Interviewer: What is the target?

Designer: A stress-response A/B barrel domain-containing protein from Micrococcaceae, or possibly one domain of it. The site is mostly helical, with a short stretch of loop, and the binder is a nanobody.

Interviewer: The target sequence is: MFYQLVSFTFPEDITSEARTSFEDALRSLPGKIPELEDVRVIRAFDDVNVTGYVSVFASEEDYQRYLEHPDHAPIGVLAESVCSRIRRLLLDDDRPSILASGQQDEQLSQLA

The starting nanobody, numbered sequentially rather than by an antibody scheme, is: EVQLVESGGGLVQAGGSLRLSCVASGIISSNNVMAWYRQPPGNERDWVATILVDNTAYADSVKGRFTVSRDNAKNTLYLQMNSLEPEDTATYYCWDFFTSIWGQGTLVTVSS

Backbone model:
Amino acid sequence: MFYQLVSFTFPEDITSEARTSFEDALRSLPGKIPELEDVRVIRAFDDVNVTGYVSVFASEEDYQRYLEHPDHAPIGVLAESVCSRIRRLLLDDDRPSILASGQQDEQLSQLA
Amino acid sequence: EVQLVESGGGLVQAGGSLRLSCVASGIISSNNVMAWYRQPPGNERDWVATILVDNTAYADSVKGRFTVSRDNAKNTLYLQMNSLEPEDTATYYCWDFFTSIWGQGTLVTVSS
Repeated sequence: MFYQLVSFTFPEDITSEARTSFEDALRSLPGKIPELEDVRVIRAFDDVNVTGYVSVFASEEDYQRYLEHPDHAPIGVLAESVCSRIRRLLLDDDRPSILASGQQDEQLSQLA
Repeated sequence: EVQLVESGGGLVQAGGSLRLSCVASGIISSNNVMAWYRQPPGNERDWVATILVDNTAYADSVKGRFTVSRDNAKNTLYLQMNSLEPEDTATYYCWDFFTSIWGQGTLVTVSS
């Protein structure tokens, strides 16, 4: 799997409404962009102004198609307006997704 | 169900201005992410501008000339278009991010 990890830092004066709306927009992206297999949007434990974003793709090629997708541009560009700082890290790992969304409990029980 | 209706398009001389409106009917969630797109004749739809609560983002081609705004009391999204050029000729569409619902479009023709 190919991963994009993002740290979104918000200004201290951001409204709760604006921050929550942005985070919810990120959570909705897998339903809009088929190349984006899954996301997690989680506020940082040790920094109240930071939200962590984990996104999962089958390949780097799928990540590139995601960047070019029409539904990405509105949110990607909006992030620069909403956040005071954005840091990105790209990871390529041949193993199955670390997020494990949609795995059936019966299959996991058989392996245990 | 959400329905979106654009209005305010028409014929305008280069250098002129128009204000487009998009009225949303039905129940809109507290997710306040809406956008304008445009489709030039014979081309694909292009993203123009996004609004999330009071945060805005713009495509480079319209930055400084177009302003997106919102009147929540009227459920209306606006696009103020200034310094129009023939390249701005397109059908302009309002779009709700979370429902992925499009309006019908309003035609803007900019003559030289």

What do the outcomes rest on?

Designer: Every verdict on binding comes from a computed assessment of the interface, and the structures too are predicted, not measured.

Interviewer: Each design is compared with the current lead, initially that starting nanobody. What does T50L+S100V do?

Designer: The predicted effect is strongly negative. Binder T50 in CDR2 rests against target P74, and S100 in CDR3 hydrogen-bonds to target K32. With both hydroxyls replaced by hydrocarbon, the model finds no reliable pose. Either swap could be responsible.

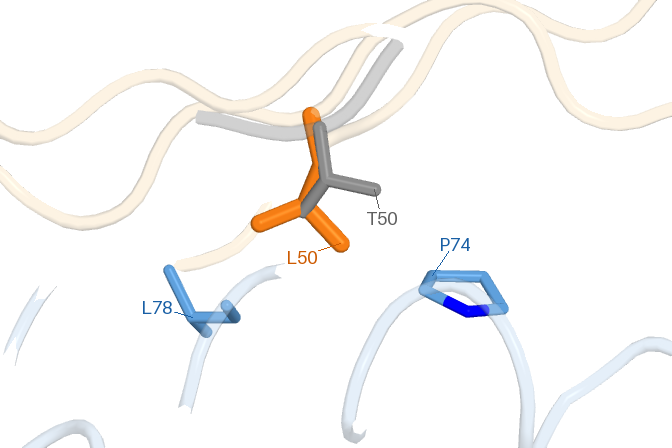
T50L beside target P74 and L78, with the old side chain gray, the new one orange and target residues blue. Dashes in these pictures mark polar contacts in a single prediction; some don't hold up in repeat predictions, and the text doesn't count them.

Interviewer: And S100Y alone?

Designer: It is less likely to bind, by the model, and its placement becomes uncertain. Tyrosine keeps a hydroxyl but carries it on a long ring, perhaps too bulky to reproduce serine's bond to target K32.

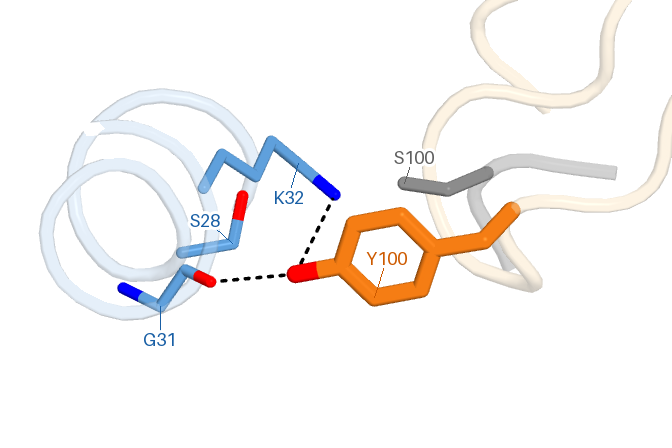
S100Y with target S28, G31 and K32.

Interviewer: What about N31L, in CDR1?

Designer: The predicted effect is positive, making this the current lead. Neither asparagine nor leucine has a lasting contact with the target, although binder T50 now packs against target L78. Any benefit seems indirect, and the contacts don't settle its cause.

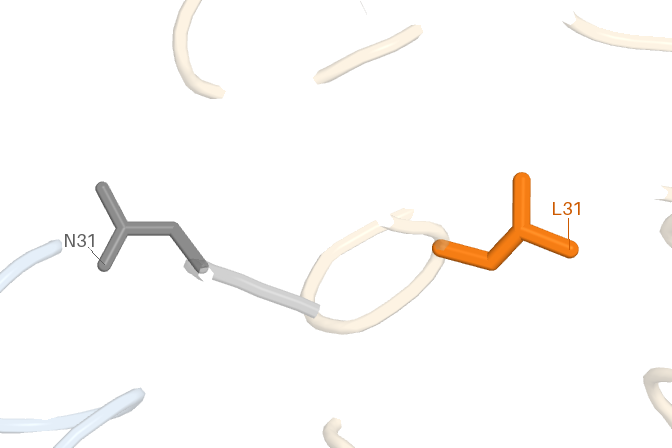
N31L, with the old binder laid onto the new pose and no target residue close enough to draw.

Interviewer: How does L52Y+D54Y fare in CDR2?

Designer: By the model, it is much less likely to bind. Binder L52 nestles among target A18, S21, F22 and L78, while D54 only grazes T15 and A18. With both tyrosines, no convincing pose emerges. Crowding is plausible, but the pair doesn't show where.

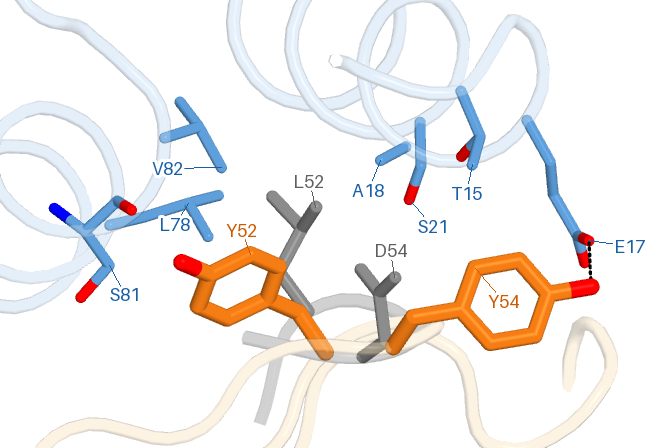
L52Y+D54Y with target residues including T15, A18, S21 and L78.

Interviewer: And going smaller, with L52A?

Designer: That has a negative predicted effect. The nanobody shifts: A52 lies against target V77 and L78, and its backbone hydrogen-bonds to S81. Binder N32 loses its bonds to target E17 and S21, and new packing elsewhere doesn't make up the difference. Alanine is probably too short to fill leucine's place.

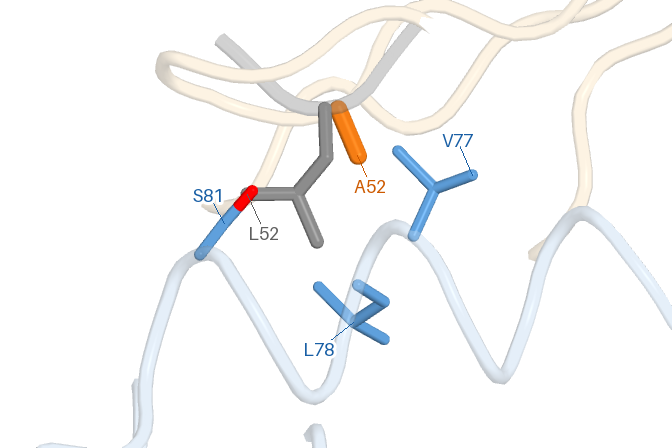
L52A with target V77, L78 and S81, the old binder laid onto the new pose.

Interviewer: What does S100Y do now that the lead carries N31L?

Designer: Here the predicted effect is strongly negative. Serine's hydrogen bond to target K32 again gives way to an unsettled pose, so tyrosine appears unsuitable in either background.

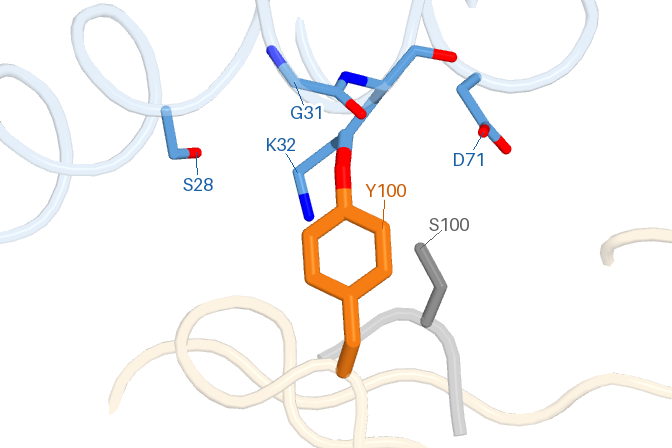
S100Y with target S28, G31, K32 and D71.

Interviewer: What happens with L52F?

Designer: Binding becomes much less likely, by the model, with no dependable pose. Phenylalanine is hydrophobic like leucine, but its flat, rigid ring may not fit between target A18, F22 and L78.

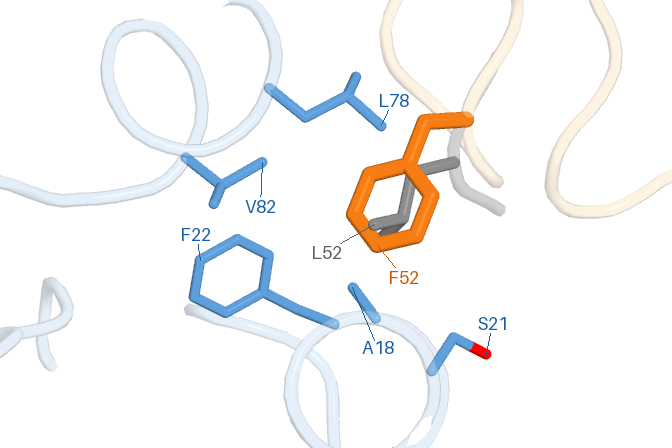
L52F with target A18, S21, F22, L78 and V82.

Interviewer: And L52W?

Designer: The predicted effect is sharply negative too. Leucine's packing gives way to a complex the model cannot confidently arrange. Tryptophan is larger still, which fits the idea that this hydrophobic spot has limited room.

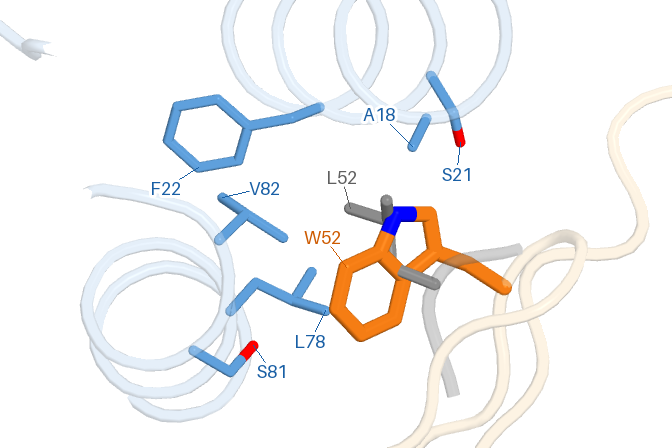
L52W with target A18, S21, F22, L78, S81 and V82.

Interviewer: What comes of D54T+F98Y?

Designer: This design is less likely to bind, by the model. Binder F98 in CDR3 lies across target D24, A25 and S28. Tyrosine gains a hydrogen bond to the S21 backbone but keeps only the A25 packing. Position 54 stays peripheral, and binder N32 loses its bond to target E17. The new bond may not repay the lost packing, though the swaps aren't separated here.

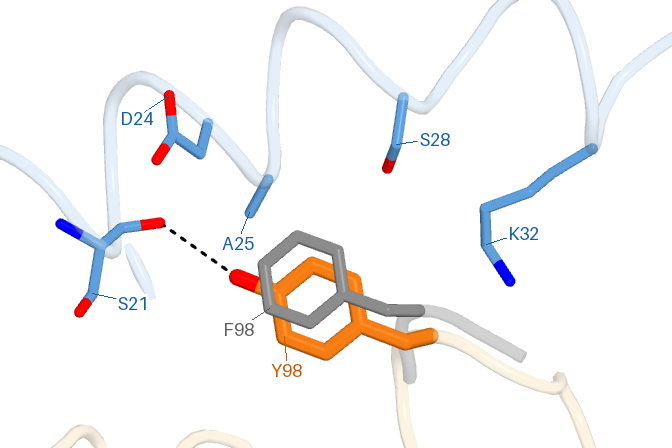
F98Y with target S21, D24, A25, S28 and K32.

Interviewer: How about N55K+W95R?

Designer: The model makes it more likely to bind, and it becomes the current lead, keeping N31L. In CDR2, K55 packs against target V82 as asparagine does. In CDR3, R95 replaces tryptophan's packing on target D71 and P74 with a salt bridge to D71, despite sitting near the positive K32. Binder W47 and A57 gain packing, while N32 loses its bond to target E17. The salt bridge is an appealing explanation, but neither swap can take sole credit.

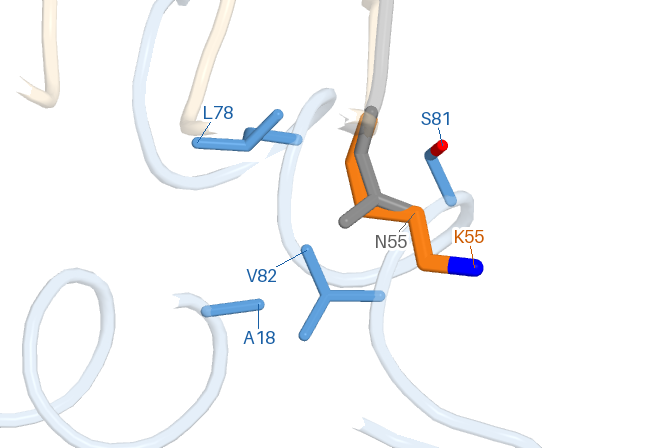
N55K with target A18, L78, S81 and V82.

Interviewer: What about D54T by itself?

Designer: Its predicted effect is negative. Aspartate just brushes target A18, and threonine makes no consistent contact. Binder N32 even regains its bond to target E17, and V33 packs against target S21, so the contacts don't explain the decline.

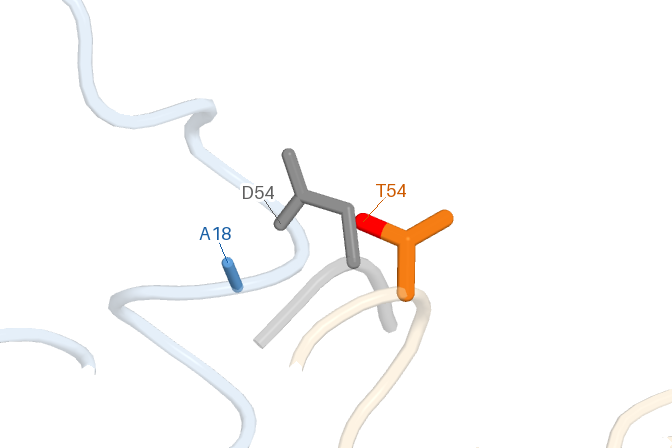
D54T beside target A18.

Interviewer: What does N32Y+A57Y do?

Designer: It is far less likely to bind, by the model. Binder N32 in CDR1 hydrogen-bonds to target S21, and A57 in CDR2 sits against target V77 and L78. With tyrosines there, the pose is unreliable. Either ring might be too large for such close contact.

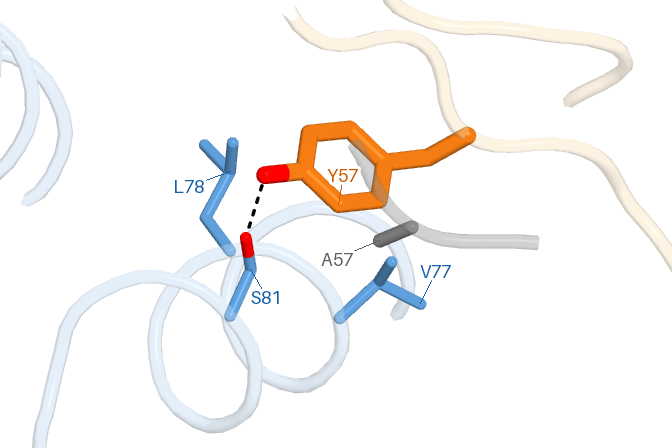
A57Y with target V77, L78 and S81.

Interviewer: And Y58F+R95L?

Designer: The predicted effect is negative, and large. Binder position 58 in CDR2 only skims target V77 with either ring. Leucine at 95 loses the salt bridge to target D71 and finds no stable replacement, although binder N32 recovers its bond to target E17. This suggests the salt bridge matters, but Y58F may contribute too.

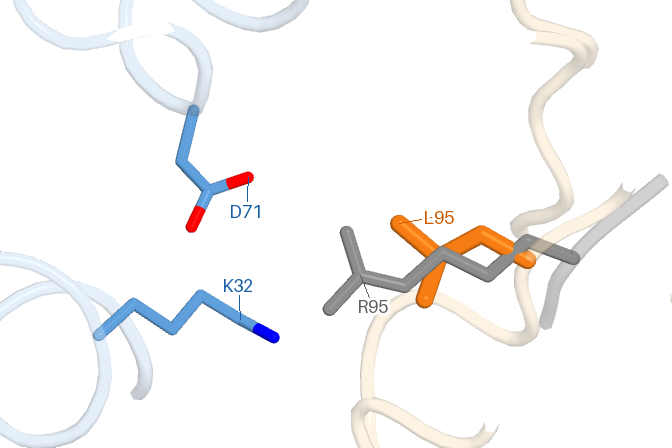
R95L with target K32 and D71.

Interviewer: How does N32D+L52T turn out?

Designer: The model rates it much less likely to bind and cannot place it with confidence. Aspartate puts a negative charge on the binder residue that bonds to target S21, near the acidic E17. Threonine is shorter and more polar than the leucine packed against target F22 and L78. Either change could hurt.

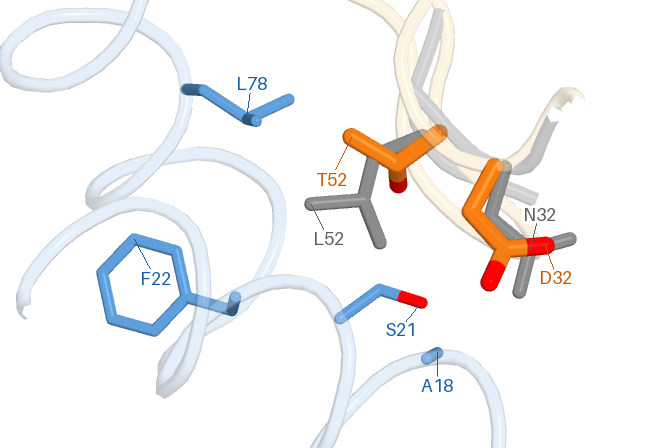
N32D+L52T with target A18, S21, F22 and L78, the variant laid onto the earlier design's pose.

Interviewer: What about S100D?

Designer: A positive predicted effect makes this the current lead, with the earlier gains retained. In the preceding lead, serine no longer holds a steady contact, whereas aspartate forms a salt bridge with target K32. Binder T50 also gains a hydrogen bond to the target P74 backbone. A short acidic side chain seems to suit this lysine in a way tyrosine doesn't.

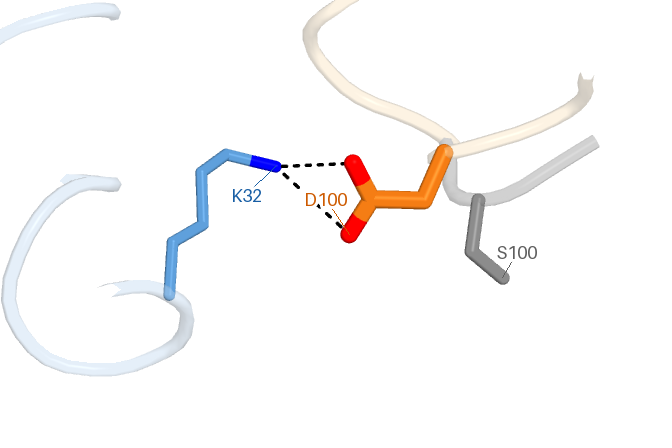
S100D beside target K32.

Interviewer: And F97L?

Designer: The predicted effect is heavily negative. Binder F97 in CDR3 packs against target L29, K32 and I75, with a backbone hydrogen bond to K32. Leucine leaves no trustworthy pose. It could make the same backbone bond, so the ring's size and shape probably matter.

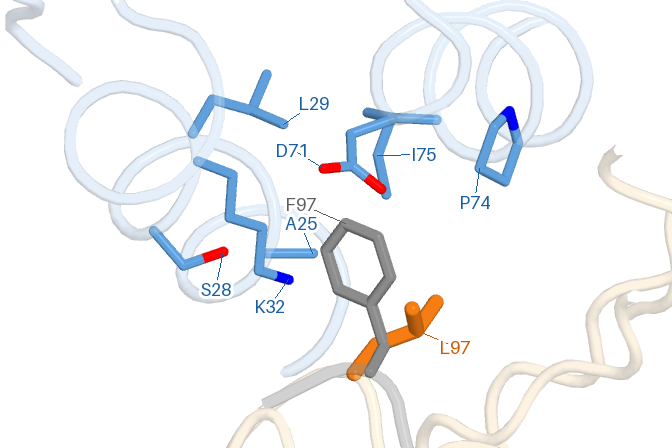
F97L with target residues including L29, K32 and I75.

Interviewer: Which design is best overall?

Designer: The one carrying N31L+N55K+W95R+S100D. By the model, it is far more likely to bind than the start, and its interface is confidently predicted. Its sequence is: EVQLVESGGGLVQAGGSLRLSCVASGIISSLNVMAWYRQPPGNERDWVATILVDKTAYADSVKGRFTVSRDNAKNTLYLQMNSLEPEDTATYYCRDFFTDIWGQGTLVTVSS

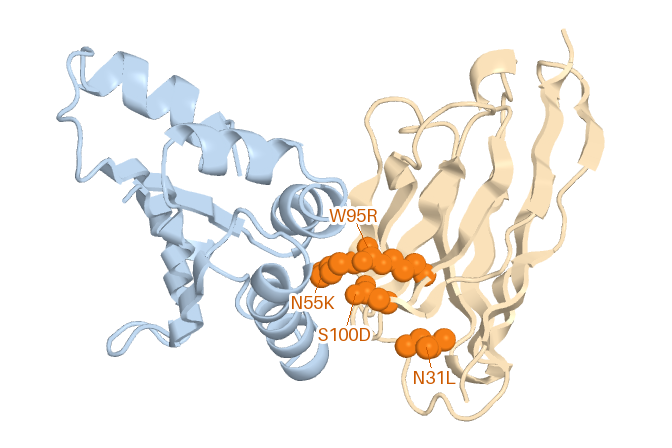
The final complex, with the target pale blue, the binder pale orange and the side chains at N31L, N55K, W95R and S100D as orange spheres.

Interviewer: So what does this target want from a binder?

Designer: The predictions favor hydrophobic side chains of the right size: leucine at binder 52, against target A18, F22 and L78, and phenylalanine at 97, against L29 and I75. Binder F98, W47, T50, V53 and A57 supply further packing, and N32 hydrogen-bonds to target S21.

They also favor complementary charges: aspartate at binder 100 for target K32 and, on evidence from paired swaps, arginine at 95 for target D71. Leucine at 31 and aspartate at 54 are preferred for unclear reasons, while K55's own contribution is unresolved.

The model disfavors aromatic rings or alanine at 52, leucine at 97 and tyrosine at 100. Bulk at 32, 50 or 57 is suspect, but appears only alongside other swaps.